Engineer: The target is dihydrodipicolinate reductase from Alphaproteobacteria, possibly just one domain: MAYGAATVSLLAACLFATGPFSASAAAADPMAPKDIQATFFDGRSFTATTPSGVSFRIVFEADGTVRREPTTAKAGAKGEGTWTLGPDGFCTTWKGAKANCFTVTKAGPNAWSVMKGPELKATWTK

The starting design is a 64-residue minibinder: MSEREELMEEMLGFLVAFGSAKEFMDFFGVSKEEFRRFLEEVLRSDVPEEAKRKARQFLRQLEQ

This is the structural model for those sequences.
Amino acid sequence: MAYGAATVSLLAACLFATGPFSASAAAADPMAPKDIQATFFDGRSFTATTPSGVSFRIVFEADGTVRREPTTAKAGAKGEGTWTLGPDGFCTTWKGAKANCFTVTKAGPNAWSVMKGPELKATWTK
Amino acid sequence: MSEREELMEEMLGFLVAFGSAKEFMDFFGVSKEEFRRFLEEVLRSDVPEEAKRKARQFLRQLEQ
């Protein structure tokens, strides 16, 4: 058995050869702003859910407008605002509110985390 | 309609979906004083009883 007598340490596997160096597992990188736009800002509605489980529908239009409404909303309860792309993600400005900017990271096959710095603000699902 | 009035209409539409006054205020970016005034207006308004019950619940939470 040997390696090489010699080369077993390439296998040793065992010990063995274990990857002598594991790549650091980093958190998933944020989506590039253009990928966020291409995936989500196409006028199709999708679901956003807050960390406590409040769900709402949201629609980003290609023209820079955005709307949201609770899943139990009555007519006329929609929020309206605008969006822009930022250097690290996107920003929204809802009517009556200040601009807020976010990053988006993939969290699963059909799930994405919307983040403000280290803080989860919503999960998007399609 | 002013942007503030539009915000208040949206807040009314979301009101029953939330269980926490703190989370609601954080979601809309409104102060405790602004939220209390909004909740008192809901109680004076011609809105469904479910919304009024929620408004009373949140007013109690604000009395910490």
């Amino acid at each position: 058995m040997a390696y090489g007598a010699a080369t077993v340490s390439l296998l040793a596997a065992c010990l063995f050869a274990t990857g002598p160096f594991s790549a650091s597992a980093a958190a998933a990188d944020p989506m590039a702003p253009k990928d966020i736009q291409a995936t989500f800002f196409d006028g199709r509605s999708f679901t956003a859910t807050t960390p406590s489980g409040v769900s709402f529908r949201i629609v980003f239009e290609a023209d820079g407008t955005v709307r949201r409404e609770p899943t139990t909303a009555k007519a006329g309860a929609k929020g309206e605002g605008t969006w822009t792309l930022g250097p690290d993600g996107f920003c929204t400005t809802w009517k009556g509110a200040k601009a807020n900017c976010f990053t988006v990271t993939k969290a699963g096959p059909n799930a994405w985390s919307v983040m403000k710095g280290p803080e989860l603000k919503a999960t998007w699902t399609k | 309609m002013s942007e503030r009035e539009e915000l208040m209409e949206e807040m009314l539409g979301f009101l029953v979906a939330f269980g926490s006054a703190k989370e609601f205020m954080d979601f809309f970016g409104v102060s405790k004083e602004e939220f209390r005034r909004f909740l008192e207006e809901v109680l004076r308004s011609d809105v469904p009883e479910e919304a009024k019950r929620k408004a009373r619940q949140f007013l109690r939470q604000l009395e910490q």

How does it sit?

Analyst: Structures and effects here all come from computer prediction, with nothing measured. On the binder's first helix, Glu6 and Glu10 form salt bridges with target Lys95 and Arg68, while Phe14 rests on target Phe56. On its second, Glu23 hydrogen-bonds to target Thr50 and Ser52, Asp26 pairs with target Lys121, and Phe27 lies against target Thr50, Phe56 and Arg68.

Engineer: The first candidate mutates binder phenylalanine 14 to tyrosine and arginine 53 to glutamate. Phe14 touches target Phe56, Glu69 and Pro70; Arg53 has no steady contact. Would it bind differently?

Analyst: No, predicted binding is essentially unchanged. Tyr14 keeps a ring against target Phe56 and Pro70, trading Glu69 for Val54, and Glu53 makes no contact. The start remains the working design.

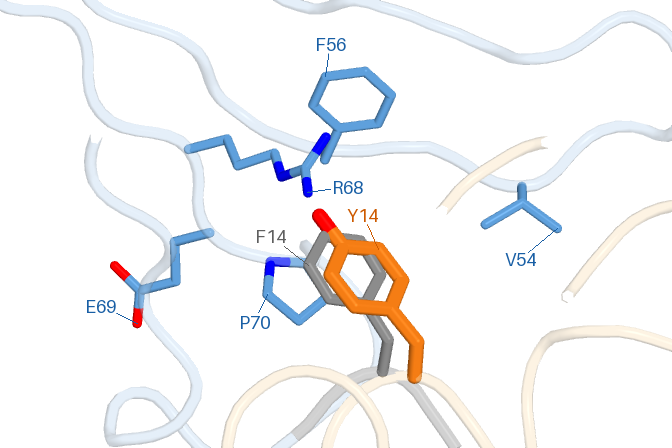
Phenylalanine 14 to tyrosine near target Phe56 and Pro70, with the old side chain gray, the new orange and target residues blue. Only one of the repeated predictions is pictured each time, with dashes for its possible hydrogen bonds; some don't hold up in repeat predictions, and the text doesn't count them.

Engineer: Take glycine 13 to phenylalanine and phenylalanine 27 to aspartate. Gly13 grazes target Pro70 and Ala77; Phe27 covers target Thr50, Phe56 and Arg68. Does the grip weaken or strengthen?

Analyst: It weakens greatly in the prediction, with no reliable placement. Aspartate probably cannot replace the ring's packing, and Phe13 may crowd the target.

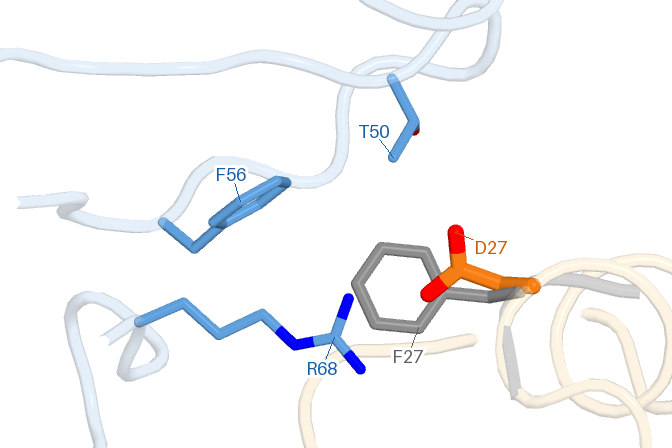
Phenylalanine 27 to aspartate, overlaid on the earlier pose beside target Thr50, Phe56 and Arg68.

Engineer: Would phenylalanine 27 to asparagine, on that same patch, be an improvement with phenylalanine 28 to glutamine? Phe28 only brushes target Arg68.

Analyst: No, a large predicted setback. The binder shifts, Asn27 hardly reaches the patch, and although Gln28 hydrogen-bonds to target Arg68, Glu10 loses its salt bridge there. Polar contact seems a poor substitute for aromatic packing.

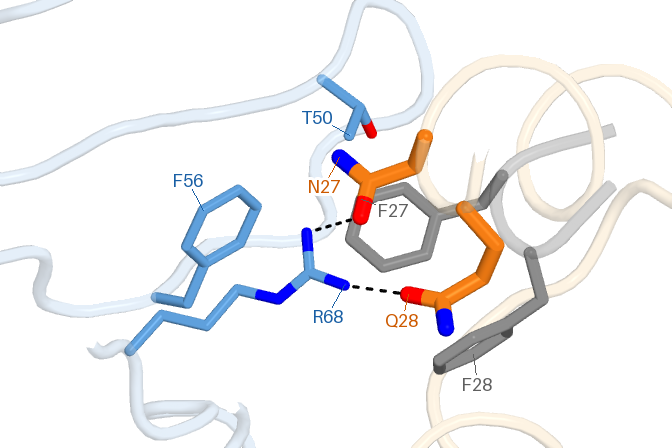
Phenylalanine 27 to asparagine and phenylalanine 28 to glutamine near target Phe56 and Arg68.

Engineer: Could glutamate 3 to glutamine and leucine 7 to phenylalanine boost binding? Glu3 leans on target Lys95; Leu7 skims target Lys95 and Gly96.

Analyst: No, expected binding drops sharply, and no dependable pose emerges. Losing charge near the lysine or adding bulk against its loop could be responsible.

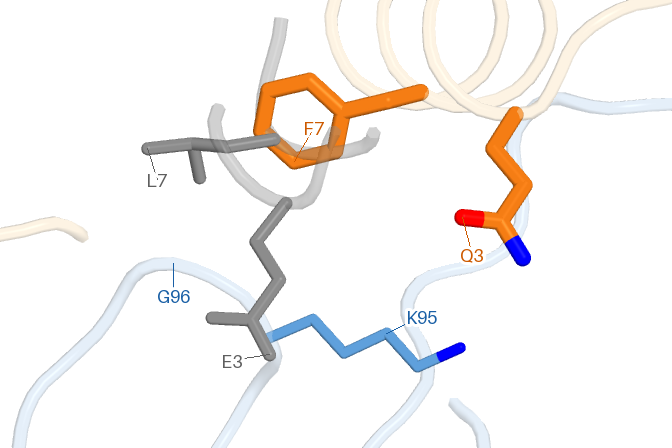
Leucine 7 to phenylalanine and glutamate 3 to glutamine, overlaid on the earlier pose beside target Lys95 and Gly96.

Engineer: Would glycine 19 to asparagine and proline 48 to tyrosine change binding? Both sit in loops without steady target contact.

Analyst: Yes, predicted binding is stronger, and this becomes the working design. Tyr48 lies against target Lys74, while Asn19 makes no lasting contact. A ring along lysine's hydrocarbon chain is plausibly useful, but either mutation could contribute.

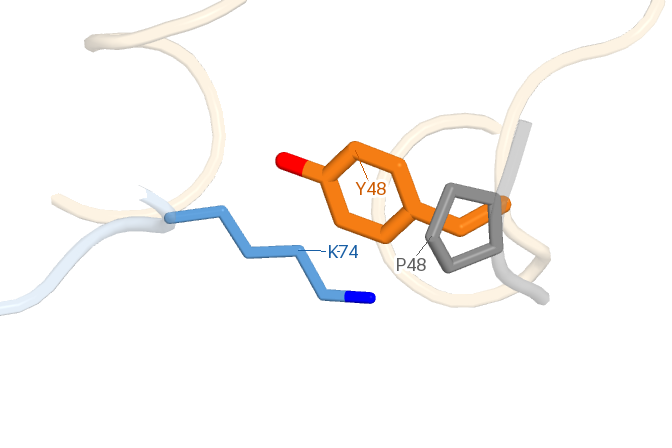
Proline 48 to tyrosine beside target Lys74.

Engineer: What happens to the grip with alanine 17 to proline and lysine 22 to serine? Ala17 grazes target Val54 and Thr72; Lys22 touches nothing consistently.

Analyst: The modelled grip is much weaker. Ser22 hydrogen-bonds to target Lys121, but the binder moves and Glu10 leaves target Lys78 and Gly79. Proline lacks a backbone hydrogen-bond donor and may distort the first helix.

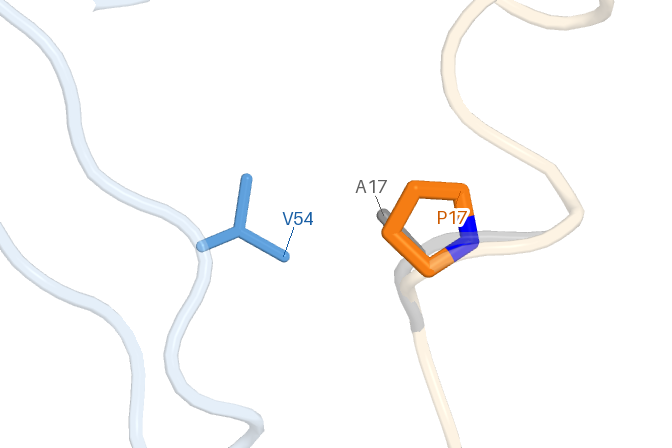
Alanine 17 to proline near target Val54, with the old binder overlaid on the new pose.

Engineer: Would glutamate 6 to leucine and phenylalanine 27 to tyrosine improve things? Glu6 pairs with target Lys95, and Phe27 occupies the target's Phe56 patch.

Analyst: No, the prediction is far worse, without a trustworthy pose. Leucine cannot form the salt bridge, and tyrosine's hydroxyl may fit the patch poorly.

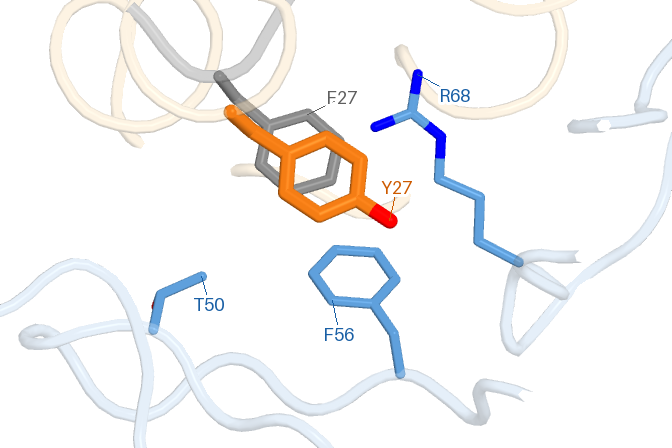
Phenylalanine 27 to tyrosine near target Thr50, Phe56 and Arg68.

Engineer: Could glycine 13 to alanine with phenylalanine 14 to tyrosine raise affinity? Gly13 skims the target around Lys74; Phe14 now touches target Phe56, Arg68, Glu69 and Pro70.

Analyst: No, predicted affinity falls steeply. Of those four partners Tyr14 retains only Pro70, and Ala13 makes little contact. The added methyl or hydroxyl may unseat the ring.

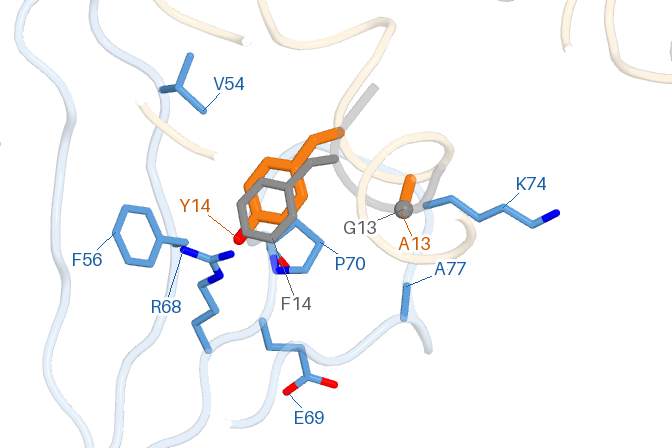
Phenylalanine 14 to tyrosine and glycine 13 to alanine near target Phe56, Pro70 and Ala77.

Engineer: Would glutamate 9 to lysine and phenylalanine 27 to leucine bind differently? Glu9 brushes target Ala77; Phe27 spans target Thr50, Phe56 and Arg68.

Analyst: Yes, far more weakly, as modelled. Lys9 stays peripheral, Leu27 misses target Thr50, and Tyr48 leaves target Lys74. Hydrophobicity alone may be insufficient at 27, though the charge reversal could also matter.

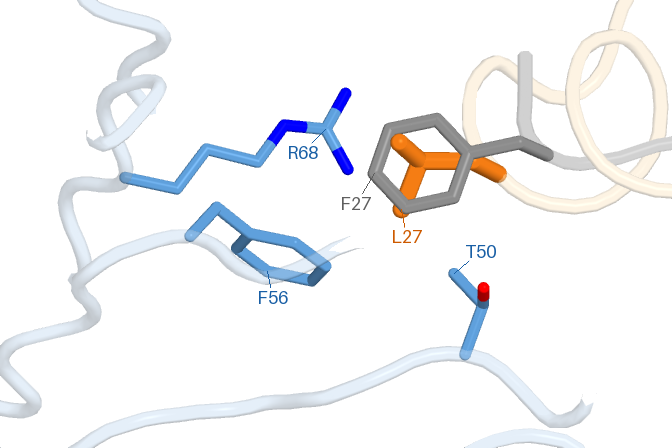
Phenylalanine 27 to leucine near target Thr50, Phe56 and Arg68.

Engineer: Do alanine 17 to glutamine and phenylalanine 28 to asparagine tighten or loosen the grip? Ala17 lightly touches target Val54 and Thr72, and Phe28 target Arg68 and Ala97.

Analyst: They are predicted to loosen it greatly. Gln17 reaches target Pro70 and Asn28 hydrogen-bonds to target Arg68, but the binder shifts and Glu6 loses its salt bridge. Phe28 might help support the binder's own fold.

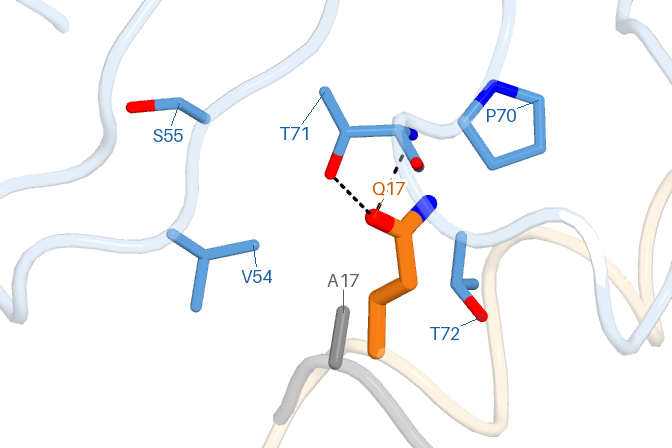
Alanine 17 to glutamine near target Val54, Pro70 and Thr72.

Engineer: Is glutamate 6 to glutamine with phenylalanine 18 to leucine an upgrade? Glu6 pairs with target Lys95 near target Glu80; loop residue Phe18 rests on target Val54.

Analyst: No, a major computed setback, with no settled pose. Any relief of repulsion from Glu80 is apparently outweighed by losing the salt bridge, the ring, or both.

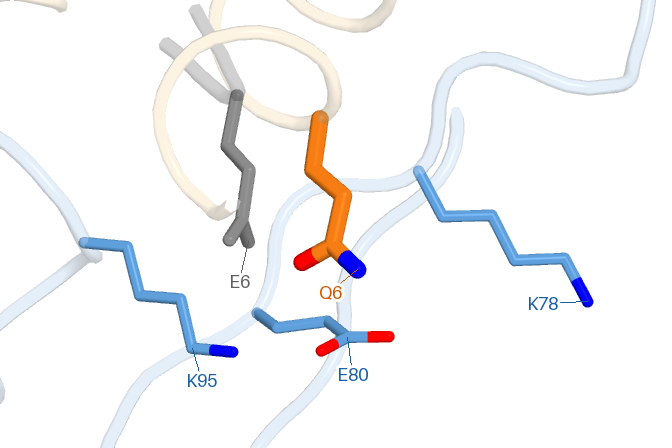
Glutamate 6 to glutamine, overlaid on the earlier pose beside target Lys78, Glu80 and Lys95.

Engineer: Could glutamate 6 to tryptophan and phenylalanine 27 to tryptophan boost binding, replacing the partners of target Lys95 and Phe56?

Analyst: No, expected binding is far weaker, and placement is uncertain. Trp6 gives up the charge, and Trp27 may be too large for its site.

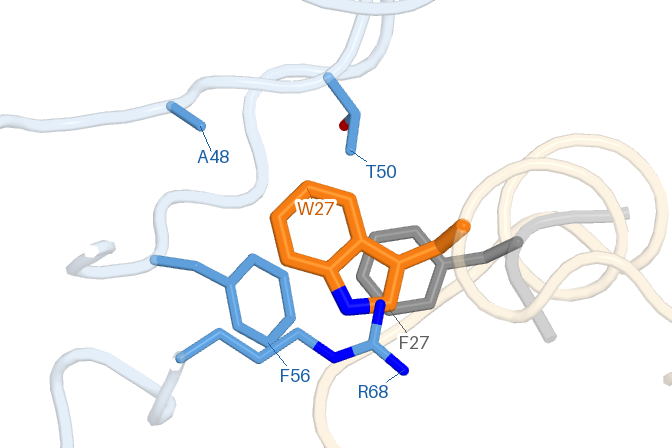
Phenylalanine 27 to tryptophan near target Thr50, Phe56 and Arg68.

Engineer: Would glutamate 10 to isoleucine and glutamate 23 to arginine alter binding? Glu10 pairs with target Arg68 and touches Lys78 and Gly79; Glu23 hydrogen-bonds to target Thr50 and Ser52.

Analyst: Yes, it is predicted to be much weaker, with no convincing pose. Arginine cannot accept hydrogen bonds as glutamate does, a plausible cause, though Ile10 also removes a polar contact.

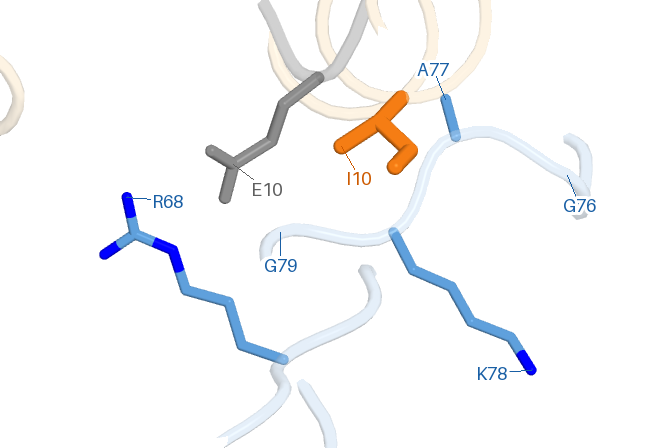
Glutamate 10 to isoleucine, overlaid on the earlier pose beside target Arg68, Lys78 and Gly79.

Engineer: How does the grip respond to phenylalanine 14 to tyrosine with glutamine 57 to arginine? Phe14 contacts target Phe56 and Arg68 through Pro70; Gln57 has no steady partner.

Analyst: It weakens greatly in the model. Tyr14 again keeps only target Pro70, and Arg57 touches nothing steadily. That points toward tyrosine, but the contacts don't explain why the starting design tolerates it.

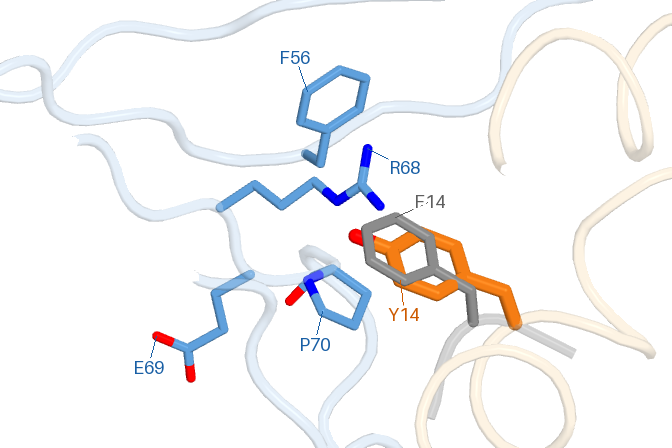
Phenylalanine 14 to tyrosine near target Phe56, Arg68 and Pro70.

Engineer: Would glutamate 3 to aspartate and glutamate 23 to alanine be an improvement? They touch target Lys95 and the Thr50–Ser52 stretch, respectively.

Analyst: No, a large predicted setback, with no reliable pose. Asp3 keeps its charge while Ala23 loses all side-chain hydrogen bonding, making 23 the likelier cause.

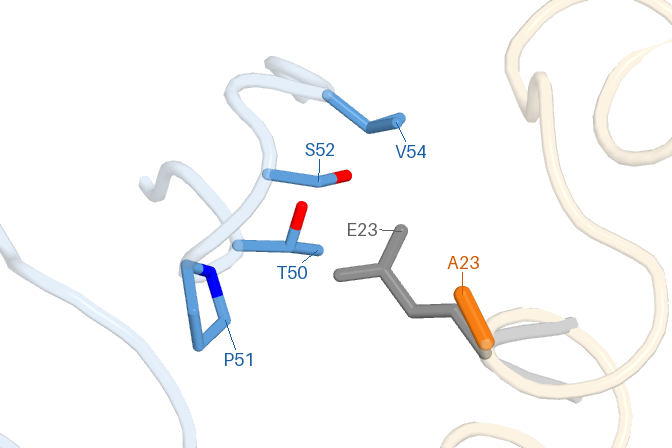
Glutamate 23 to alanine, overlaid on the earlier pose beside target Thr50, Pro51 and Ser52.

Engineer: Could phenylalanine 14 to alanine with lysine 22 to serine boost binding? Phe14 lies on the target's Phe56 and Pro70 surface; Lys22 has no steady contact.

Analyst: Yes, predicted binding rises, giving a new working design. The binder shifts: Ala14 skims target Ala75 through Ala77, Ser22 hydrogen-bonds to target Glu119 and Lys121, and Leu7 meets target Ala97. Glu6 and Glu10 lose their salt bridges. Removing the ring may permit a better seating, though Ser22 could share the credit.

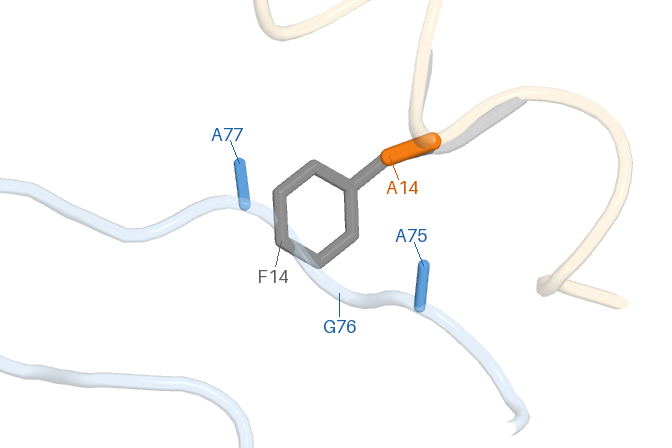
Phenylalanine 14 to alanine near target Ala75, Gly76 and Ala77, with the old binder overlaid on the new pose.

Engineer: Would glutamate 10 to lysine and glycine 13 to glutamate make a difference? Glu10 now just grazes target Ala77 and Lys78, and Gly13 target Ala75.

Analyst: Yes, modelled binding is stronger, and both mutations join the working design. Lys10 lies on target Gly76 and hydrogen-bonds to the backbone of Lys78. Glu13 brushes target Lys74 through Gly76, and Ala14 settles against Gly76. With the Arg68 pairing already gone, position 10 seems free to serve this loop.

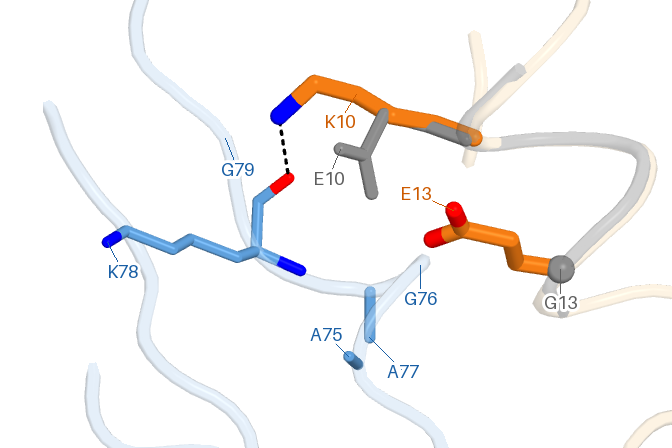
Glutamate 10 to lysine and glycine 13 to glutamate beside target Ala75 through Gly79.

Engineer: Do glutamate 23 to glutamine and phenylalanine 27 to aspartate help or hurt the grip? Glu23 holds target Thr50 through Ser52; Phe27 covers target Thr50, Phe56, Arg68 and Ala77.

Analyst: The predicted grip suffers badly, and the pose is unresolved. Losing the ring could suffice, so glutamine's own effect is unclear.

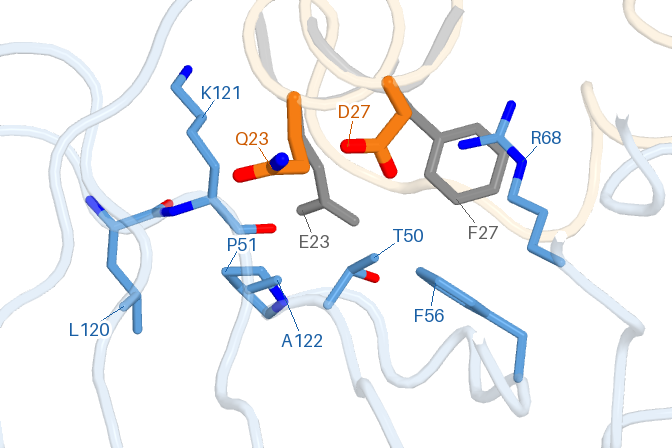
Phenylalanine 27 to aspartate and glutamate 23 to glutamine, overlaid on the earlier pose near target Thr50, Phe56 and Arg68.

Engineer: Would lysine 10 to glutamate and asparagine 19 to glycine improve things? Lys10 contacts target Gly76 and Lys78; Asn19's backbone hydrogen-bonds to target Ser52.

Analyst: No, a predicted setback. Both hydrogen bonds persist, but position 10 leaves target Gly76 and Ala17 loses its packing against target Lys74. Lysine may fit that loop better, or glycine may loosen the binder's own loop.

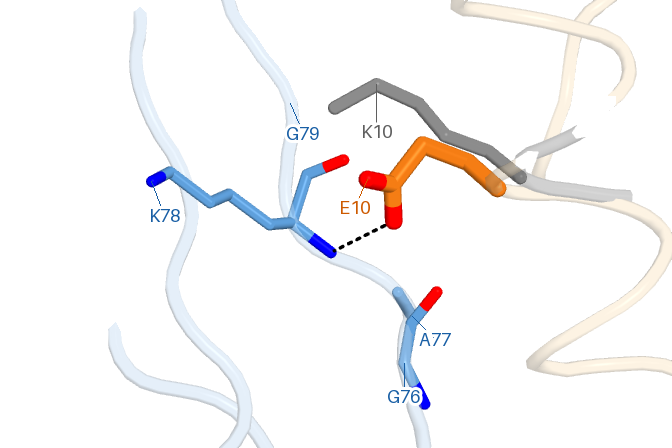
Lysine 10 to glutamate beside target Gly76 through Gly79.

Engineer: Which design comes out best overall?

Analyst: The one carrying Lys10, Glu13, Ala14, Asn19, Ser22 and Tyr48, predicted to bind far better than the start: MSEREELMEKMLEALVAFNSASEFMDFFGVSKEEFRRFLEEVLRSDVYEEAKRKARQFLRQLEQ

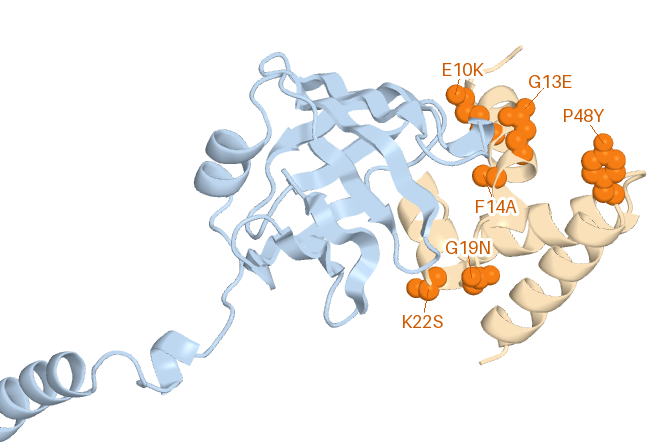
The final complex, with target pale blue, binder pale orange and side chains differing from the start as orange spheres.

Engineer: What does this target want from a binder?

Analyst: The predictions favor phenylalanine at binder position 27, against target Thr50, Phe56 and Arg68, and glutamate at 23, hydrogen-bonding to target Thr50 and Ser52. Acidic Glu6 and Asp26 meet target Lys95 and Lys121, and Phe18 covers target Val54. In the final pose, small Ala14, Ala17 and long Lys10 suit the target's Lys74–Lys78 stretch, while polar Ser22 reaches target Glu119 and Lys121. Tyr48 no longer shows a steady contact.

The predictions disfavor replacing Phe27, Glu23 or Glu6, putting proline or glutamine at 17, and making 28 polar. Tyrosine at 14 offers no computed gain. Every candidate changes two residues, so these preferences for individual positions remain inferences.